# A helical minibinder against a YhcH/YjgK/YiaL family protein

The target is a YhcH/YjgK/YiaL family protein from Enterobacterales. The binder is a 78-residue minibinder built from three helices. Every structure and every change in binding described here is the output of a computational model, not an observation from an experiment.

Target sequence: MITFNISQNCHSVDLITRILKHPCLSLDVLSNKATGKYTAEGEDWFYIISEGVTAESINNQAEFHKEYGDIQMVIQGIEMIEFSNLRPDREEINTQATAPDLFFIPAHQTQSKVILNEGDYAVFYPSEIHKPMCNTADGSHHVKKVVVKFPCKLFFEPTLSL

Starting design: SRYARERARLERAMQAIIDALHRAMEGPDAEFRRAIRRAREAYNELAAKYPGHPNLIYQLDQALNAFDSELDRRLRQQ

Backbone model:
């Protein structure tokens, strides 16, 4: 997990720095864009602009991805994201609630926290457990956010020797 | 309680949407695309009906975006 403010992105990893320099991902542009899924010409990443209201952590589910990494940036509002330094256990996955490259692990304890204000971002690589849209100590917030999905095959899958 | 009953109804409706999308994903891309459109319509109805459950509505939105991205991936790969 990596976290910076977009105004100081030059200190991030080269790939993340390059992605977040794209003009479509400036806060001014993102603030004026509707929610939805978007692509960028000639890029292998895409992004999703979402709005929502944070909730108590107990009411949210931890998740991870296998194929794409996430850059989760707050455009407006405040979001707390819980995370874990552990890798997911296959038996933790809620197989009834999965979607393509989205795996929920509702029983996993997420003990670490990051608070994102406007322009703050957190990067979650494949297999990195995160529980987004959580309340801060001050309660619930309305959040406009972007999730940039970039291809990254870092998830170590168990080798099935058949 | 009323909140718990609403949550249970919403969770069942969400699960039905997710299950239908998994089934459609096994079929032709045109049917999968139509299933995603129907799921988005159902999402809008559930969001309006259950304003007290924004976290579940957000989770459903994330799932629908994941299915839509899978369709896009398939159409690019031909």
């Amino acid at each position: 997990m990596i976290t910076f403010n977009i105004s100081q992105n030059c200190h991030s990893v080269d790939l993340i720095t390059r992605i977040l320099k794209h003009p479509c991902l400036s806060l001014d542009v993102l603030s004026n864009k509707a929610t939805g899924k978007y692509t960028a010409e000639g890029e292998d990443w895409f992004y999703i602009i979402s709005e929502g209201v944070t909730a108590e952590s107990i009411n949210n589910q931890a998740e991870f991805h296998k194929e794409y990494g996430d850059i989760q940036m707050v455009i407006q509002g405040i979001e707390m994201i819980e995370f874990s330094n552990l890798r997911p256990d296959r038996e933790e996955i809620n197989t009834q609630a999965t979607a393509p490259d989205l795996f929920f692990i509702p029983a996993h304890q997420t003990q670490s926290k990051v608070i994102l204000n406007e322009g703050d971002y957190a990067v979650f690589y494949p297999s990195e457990i995160h529980k987004p849209m959580c309340n801060t100590a001050d309660g619930s917030h309305h959040v406009k956010k972007v999730v940039v999905k970039f291809p990254c095959k870092l998830f170590f899958e168990p080798t099935l020797s058949l | 309680s009323r909140y718990a009953r609403e949550r249970a109804r919403l969770e069942r409706a969400m699960q039905a949407i997710i299950d239908a999308l998994h089934r459609a994903m096994e079929g032709p891309d045109a049917e999968f695309r139509r299933a995603i459109r129907r799921a988005r319509e159902a999402y809008n109805e559930l969001a309006a009906k259950y304003p007290g459950h924004p976290n579940l509505i957000y989770q459903l939105d994330q799932a629908l975006n994941a299915f839509d991205s899978e369709l896009d991936r398939r159409l690019r790969q031909q």

The starting design lays helix 3 across the target, with helix 1 alongside. On helix 3, N65 packs against the target's I48 and S69 against its F46, both on strands. D68 and D72 form salt bridges with the target's K37. F67, A66 and E70 meet a target loop around A99 and P100. Nearer the start of the helix, P54 packs on the target's V53, N55 packs on A55 and hydrogen-bonds to the backbone of N59, and Y58 packs on M133. Helix 1 contributes Q15 and H22, which hydrogen-bond to the target backbone at Q96 and T98, and M25, which packs on P100.

Each mutant below is compared with the current lead. If it is predicted to bind better, it becomes the lead and all its edits are carried forward; otherwise they are dropped.

## 1. P54->G, N65->L, D72->E

This mutant is a poorer predicted binder than the current lead. All three edits lie on helix 3. P54 packs on the target's V53, and G54, with no side chain, loses that contact. L65 still packs on I48, as N65 did, and E72 keeps the salt bridge to K37. S69 even gains a hydrogen bond to K37. The lost packing at V53 is the only visible deficit and may contribute, but the three edits cannot be separated.

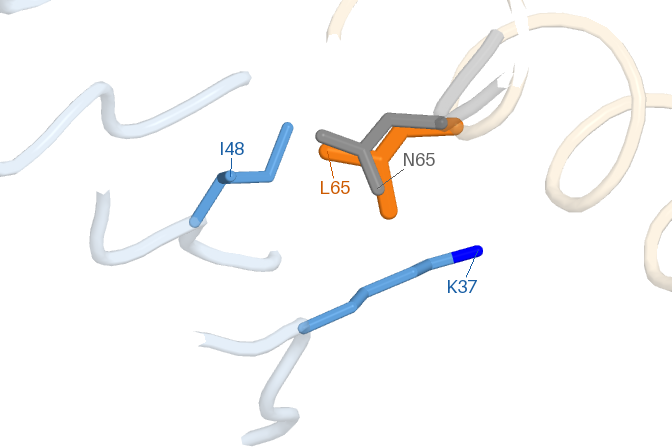
N65->L beside the target's K37 and I48, with the old side chain in gray, the new one in orange and the target's residues in blue. Dashes in these pictures mark polar contacts in a single prediction; the text counts only contacts that most of the models share.

## 2. I18->V, Q62->L, F67->Q

Computed binding goes down sharply. In the lead, helix 1's I18 lightly touches the target's Q96, A97 and T98, Q62 grazes L102, and F67 packs on A99 and P100. The model finds no dependable placement for the mutant, so its new contacts cannot be read. One likely factor is F67->Q, which puts a polar amide where an aromatic ring had met a largely nonpolar loop, though the other edits may share the blame.

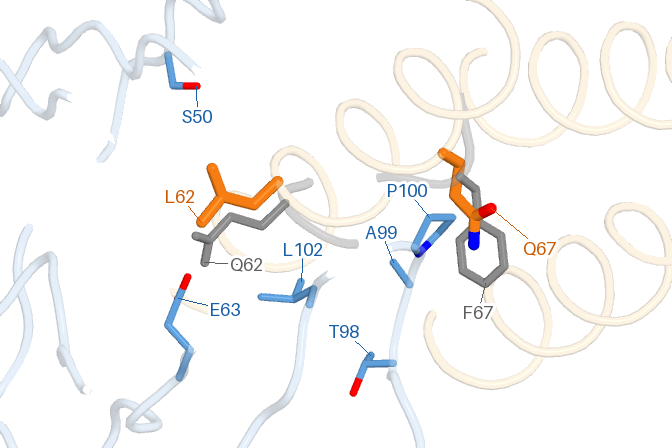
F67->Q and Q62->L near the target's S50, E63, T98, A99, P100 and L102.

## 3. Q59->E, N65->R, A66->L

The modelled interface deteriorates badly. All three positions are on helix 3: Q59 makes light contact with the target's N59, N60 and Q61, N65 packs on I48, and the small A66 sits against P100. With the edits in place, the model no longer commits to a binding arrangement. R65 would bring a positive charge to nonpolar I48, close to the target's own K37, which is a plausible source of trouble. The bulkier L66 and the charged E59 are equally open to suspicion.

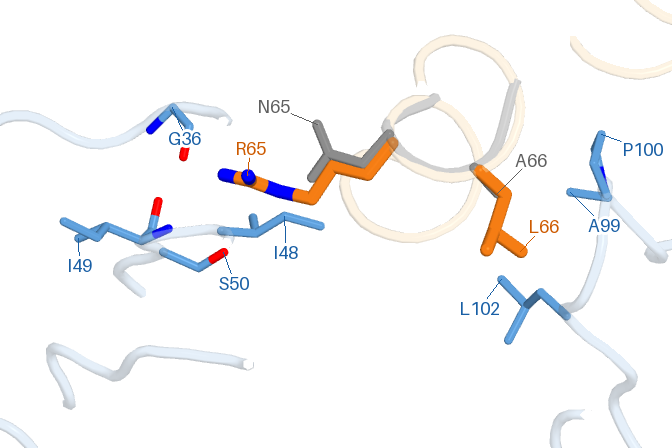
N65->R and A66->L, with the variant laid onto the earlier design's pose, near the target's G36, I48, I49, S50, A99, P100 and L102.

## 4. P54->V, Q59->F, F67->Y

This mutant underperforms the current lead in silico by a wide margin, although its direct contacts look respectable. V54 still packs on the target's V53, F59 now packs on N60, and Y67 stays against A99 and P100. What disappears is on helix 1, where H22 no longer hydrogen-bonds to the backbone of T98. Tyrosine adds a hydroxyl to a ring facing nonpolar residues, which may cost something, but the contacts do not account for so large a drop.

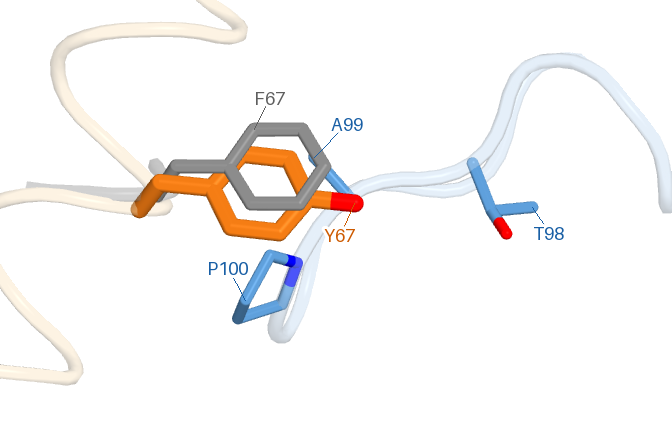
F67->Y against the target's T98, A99 and P100.

## 5. R7->T, S69->D

The pair is predicted to impair binding. R7, on helix 1, lightly touches the target's N59, and T7 does not reach it. On helix 3, D69 keeps S69's packing on F46 and adds a salt bridge with K37. Neighbors gain contacts too: N55 packs on N59, Q59 on F104 and A66 on L102. A likely reason for the poor result is that a charged group is costly to hold against aromatic F46, even with K37 close by, but the loss at R7 is not ruled out.

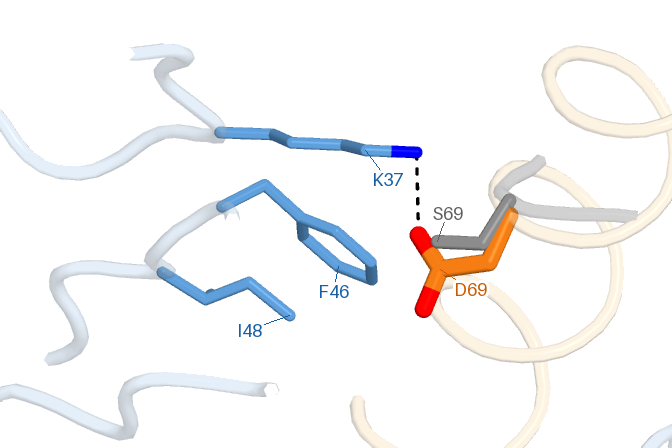
S69->D beside the target's K37, F46 and I48.

## 6. D61->E, D68->S, S69->D

Binding is predicted to fall steeply. In effect, the negative charge at position 68 of helix 3 moves one residue along. D68 packs on the target's K37 and forms a salt bridge with it, whereas S68 only brushes it. D69 takes up a salt bridge with K37 while still packing on F46. E61, like D61, makes slight contact with S50. The inference is that an acid at 69 does not make up for losing the one at 68, since K37 keeps a charged partner and the prediction still worsens.

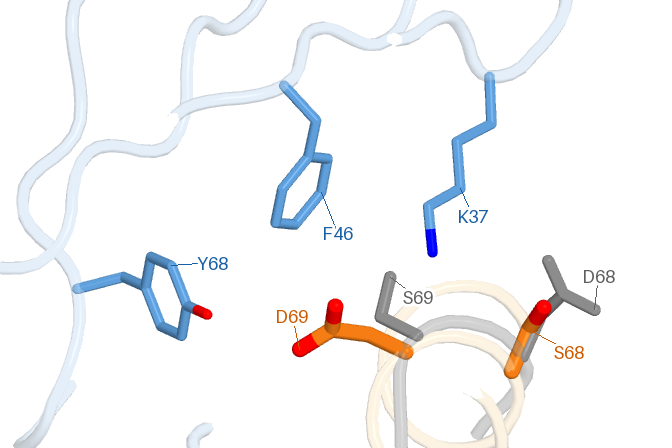
D68->S and S69->D near the target's K37, F46 and Y68.

## 7. N55->V, Q59->W

The mutant is a far poorer predicted binder. N55, early in helix 3, packs on the target's A55 and hydrogen-bonds to the backbone of N59; Q59, one turn on, touches N59, N60 and Q61. The model offers no trustworthy position for either replacement. Valine cannot make a side-chain hydrogen bond, so V55 necessarily gives up that link to N59. Tryptophan is also much larger than glutamine, and the result does not say which edit matters more.

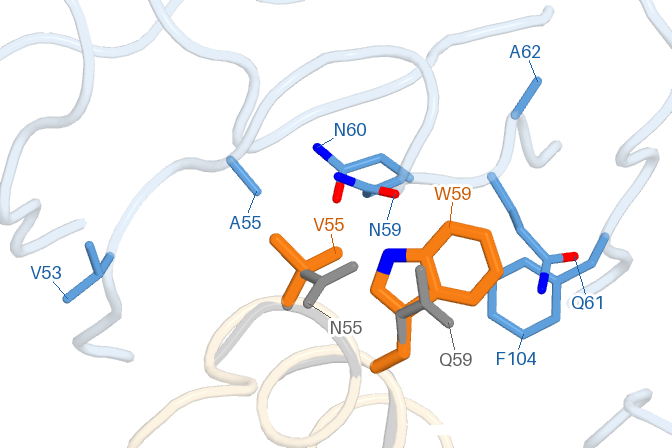
N55->V and Q59->W, with the variant laid onto the earlier design's pose, near the target's V53, A55, N59, N60, Q61, A62 and F104.

## 8. Q62->M, S69->Y, D72->E

Computed binding stays about level with the current lead, so these edits are not adopted. M62 touches the target's S50 as well as L102, both lightly. Y69 packs on F46, as S69 did, and E72 preserves the salt bridge to K37. Q59 gains a hydrogen bond to Q61 and packs on F104, while Q15 on helix 1 loses its hydrogen bond to the backbone of Q96. Gains and losses may simply offset one another. An aromatic side chain suits F46 chemically, yet it brings no net predicted benefit here.

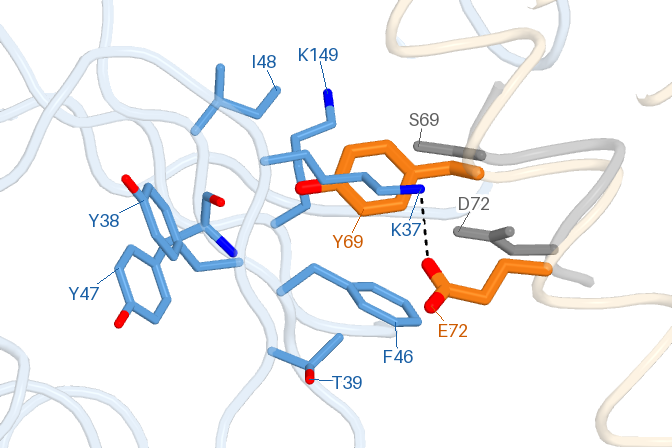
S69->Y and D72->E near the target's K37, Y38, T39, F46, Y47, I48 and K149.

## 9. Y58->M, A63->Y

This mutant, too, is predicted to bind about as well as the current lead, and the lead stays unchanged. On helix 3, M58 packs on the target's M133 just as Y58 did, one nonpolar surface replacing another. A63 had only brushed A99 and L102, but Y63 packs on A97, T98, A99 and F104 and hydrogen-bonds to the backbone of A97. Q62 gains packing on L102 and S69 a hydrogen bond to K37, while P54 loses its packing on V53. So many added contacts without a predicted gain suggest a hidden cost that the contacts do not reveal.

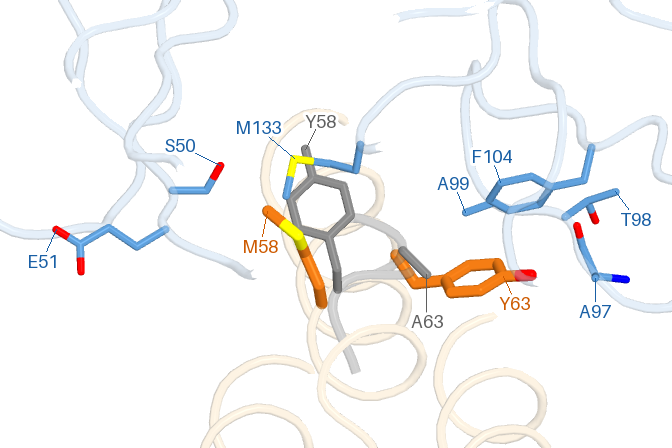
Y58->M and A63->Y near the target's S50, E51, A97, T98, A99, F104 and M133.

## 10. N55->H, S69->L, E70->V

In silico, the trio underperforms the current lead. H55 packs on the target's A55 and N59 but lacks N55's hydrogen bond to the backbone of N59. L69 packs on F46 and also reaches Y68, and V70 stays against P100, as E70 did. Elsewhere on helix 3, Q59 packs on F104 and the binder's R73 forms a salt bridge with the target's E67. Losing the hydrogen bond at N55 may outweigh the added nonpolar packing, though no single edit can be held responsible.

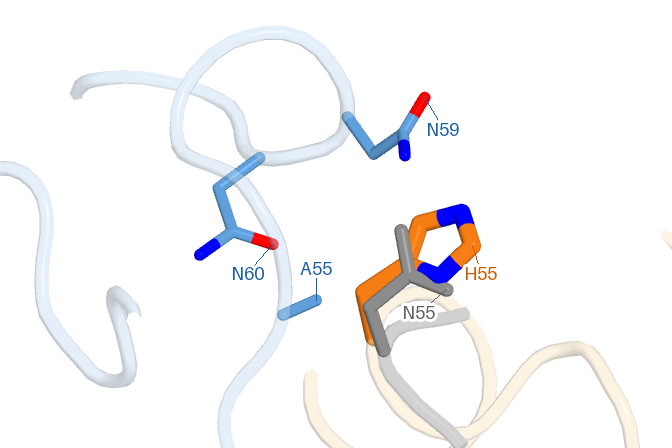
N55->H beside the target's A55, N59 and N60.

## 11. R7->E, N44->G, S69->T

The modelled interface improves, and this mutant becomes the current lead, so E7, G44 and T69 are carried forward. On helix 1, E7 gives up R7's light touch on the target's N59. N44, on helix 2, has no steady target contact before or after becoming glycine. The visible gain is on helix 3, where T69 keeps the packing on F46 and adds a hydrogen bond to K37. Threonine combines a hydroxyl with a methyl group, which plausibly suits a spot between a lysine and an aromatic ring. The other two edits may also contribute.

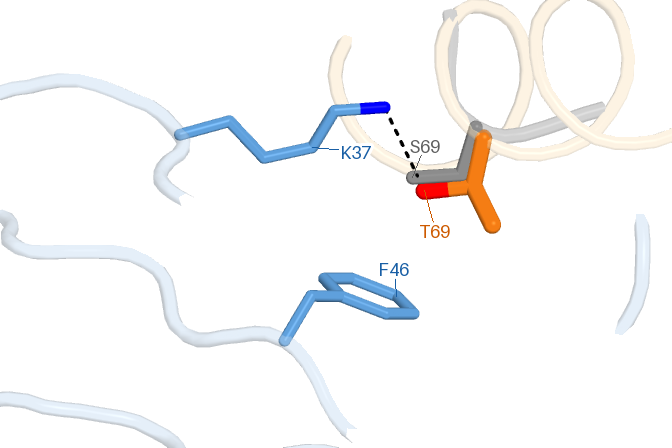
S69->T beside the target's K37 and F46.

## 12. Q62->R, N65->R

Against the new lead, computed binding goes down by a large amount. Q62 lightly touches the target's S50 and L102, and N65 packs on I48. With arginine at both helix 3 positions, the model gives no reliable pose. Two added positive charges near nonpolar I48 and positively charged K37 are a reasonable explanation, but the two edits are not tested apart.

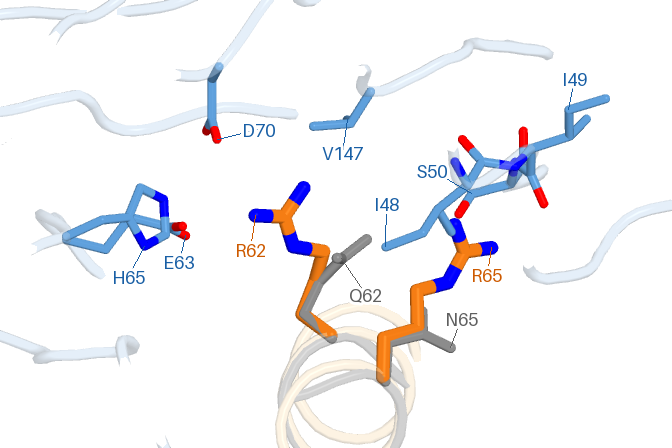
Q62->R and N65->R, with the variant laid onto the earlier design's pose, near the target's I48, I49, S50, E63, H65, D70 and V147.

## 13. Q15->A, P54->G, E70->P

The predicted loss is again large. On helix 1, A15 cannot replace Q15's packing on the target's Q96 or its hydrogen bond to that residue's backbone. On helix 3, G54 loses the packing on V53 and P70 the packing on P100, while T69 drops its hydrogen bond to K37. Proline fits poorly within a helix, so P70 may disturb its neighbors as well as losing its own contact. With three contacts removed together, the shares cannot be divided.

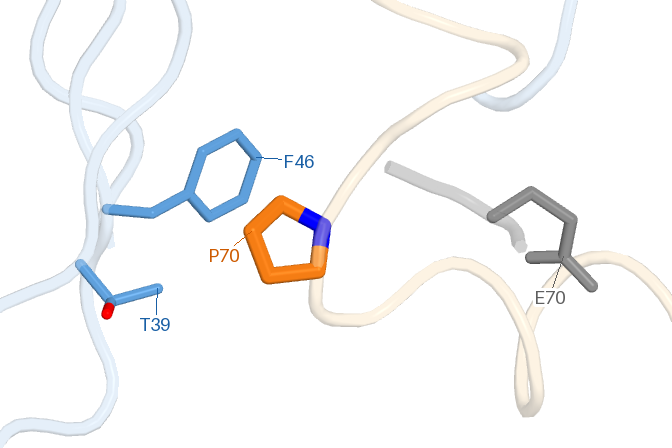
E70->P, with the old binder laid onto the new pose, near the target's T39 and F46.

## 14. Q15->Y, N55->K, A63->Q

This mutant is a much poorer predicted binder than the current lead. Y15 merely brushes the target's Q96, without Q15's hydrogen bond to the backbone. K55 packs on N59 but loses both the contact with A55 and the hydrogen bond to N59's backbone. Q63 does well locally, packing on A97, A99 and F104 and hydrogen-bonding to the backbone of T98, and H22 gains contact with T98. T69, however, exchanges its hydrogen bond to K37 for packing on Y68, and P54 leaves V53. The likeliest reading is that new loop contacts do not repay the polar links lost at 15 and 55.

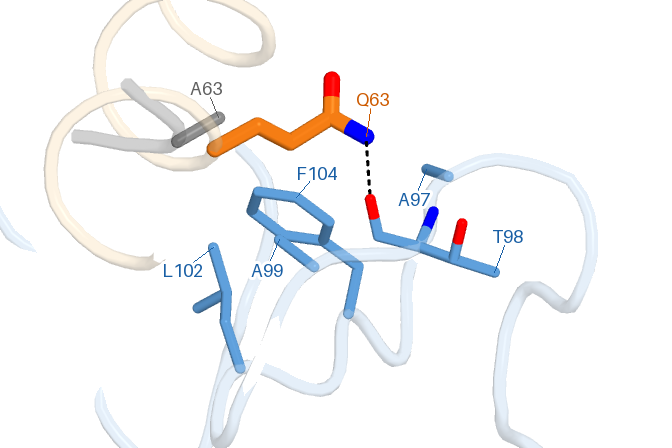
A63->Q near the target's A97, T98, A99, L102 and F104.

## 15. Y58->R, E70->L, D72->E

Binding is predicted to be severely impaired. Each edited helix 3 residue keeps its main partner: R58 packs on the target's M133, L70 on P100, and E72 retains the salt bridge to K37. Yet the whole binder shifts. Q15 loses its hydrogen bond to the backbone of Q96, P54 its packing on V53, and D68 the hydrogen bond from its own backbone to K37. Placing a charged arginine against nonpolar M133 may help cause the shift, but L70 could do so too.

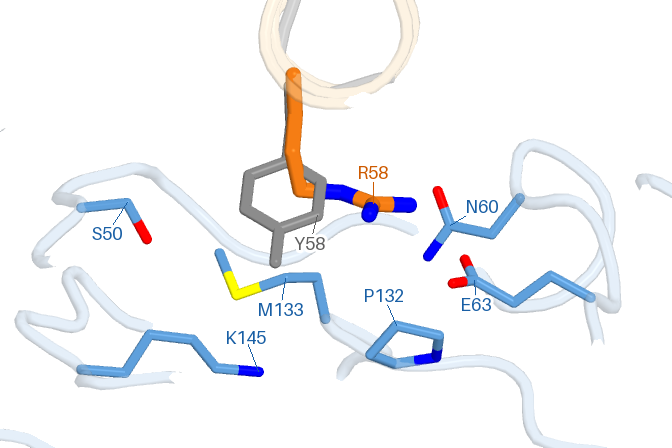
Y58->R near the target's S50, N60, E63, P132, M133 and K145.

## 16. Q59->E, F67->M, E70->D

The mutant falls far below the current lead in predicted binding. In the lead, Q59 packs on the target's Q61 and F104, F67 on A99 and P100, and E70 on P100. After the edits, no arrangement is modelled with confidence. Methionine is nonpolar like phenylalanine but has no aromatic ring, so the ring itself may matter at 67. E59 adds a charge and D70 is shorter than E70, and either could also contribute.

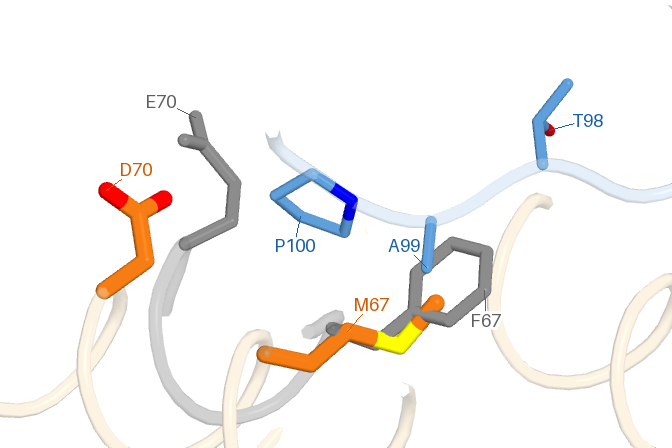
F67->M and E70->D near the target's T98, A99 and P100.

## 17. S1->G, N65->F

This mutant outperforms the current lead in silico and replaces it, carrying G1 and F65 forward. Position 1, in the loop before helix 1, has no steady target contact with either residue. On helix 3, N65 packs on the target's I48 alone, while F65 packs on G36, K37 and I48. Q15 loses its hydrogen bond to the backbone of Q96, yet the prediction still improves. A large nonpolar ring plausibly suits I48 better than a polar amide, and it covers more of the neighboring strand.

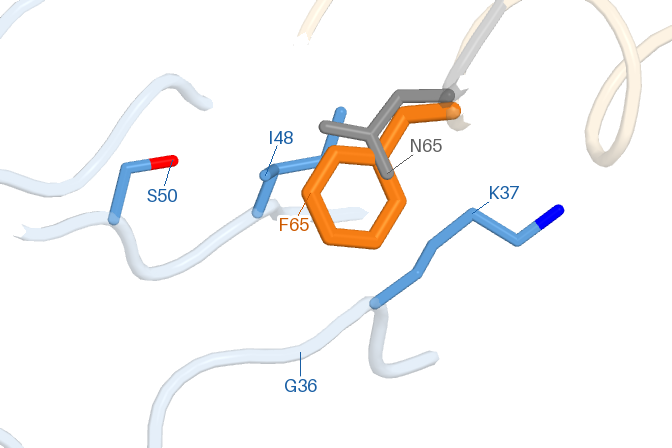
N65->F near the target's G36, K37, I48 and S50.

## The final design

The last mutant is the best design overall, and it is predicted to bind far better than the starting one. It carries R7->E, N44->G, S69->T, S1->G and N65->F.

Final design: GRYAREEARLERAMQAIIDALHRAMEGPDAEFRRAIRRAREAYGELAAKYPGHPNLIYQLDQALFAFDTELDRRLRQQ

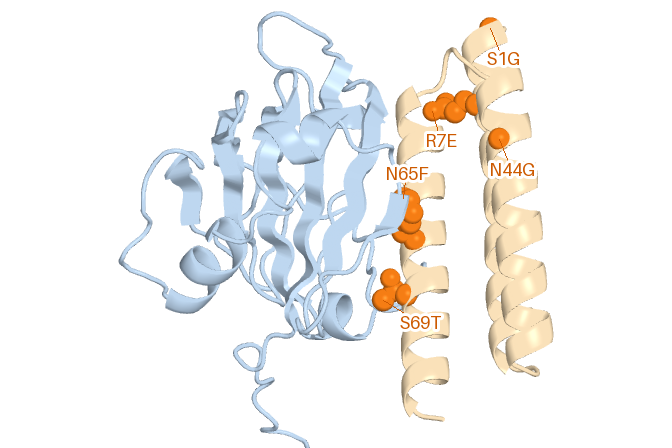
The whole final complex, with the target in pale blue, the binder in pale orange and the side chains that differ from the start as orange spheres.

## What this target wants from a binder

The predictions favor a helix laid across the strand residues G36, K37, F46 and I48 and the loop around A99 and P100. Position 65 faces I48 and appears to want a broad nonpolar side chain. Phenylalanine appears in a better mutant and arginine only in failures, while leucine's poorer showing comes alongside other edits. Position 67 is best left as phenylalanine, since glutamine, tyrosine and methionine all appear in much weaker mutants.

K37 calls for negative charge at 68 and 72. Glutamate seems tolerable at 72, but moving the acid from 68 to 69 is not supported. Position 69, against F46, does best with threonine; tyrosine is roughly neutral, and aspartate and leucine appear only in poorer mutants.

Near the start of the helix, asparagine at 55 is worth keeping for its hydrogen bond to N59's backbone, as valine, histidine and lysine all coincide with losses. Position 58 accepts tyrosine or methionine against M133, whereas arginine there is a risk. Glutamine at 59, proline at 54 and glutamate at 70 are also safest unchanged, though every edit to them came with others. Q15's hydrogen bond is less clear-cut: its edits accompany large losses, yet the final design does without that bond.

Above all, the predictions warn against putting positive charge near I48 and K37, and against judging a mutant by its number of contacts. Several gain contacts and are still predicted to bind no better, or worse.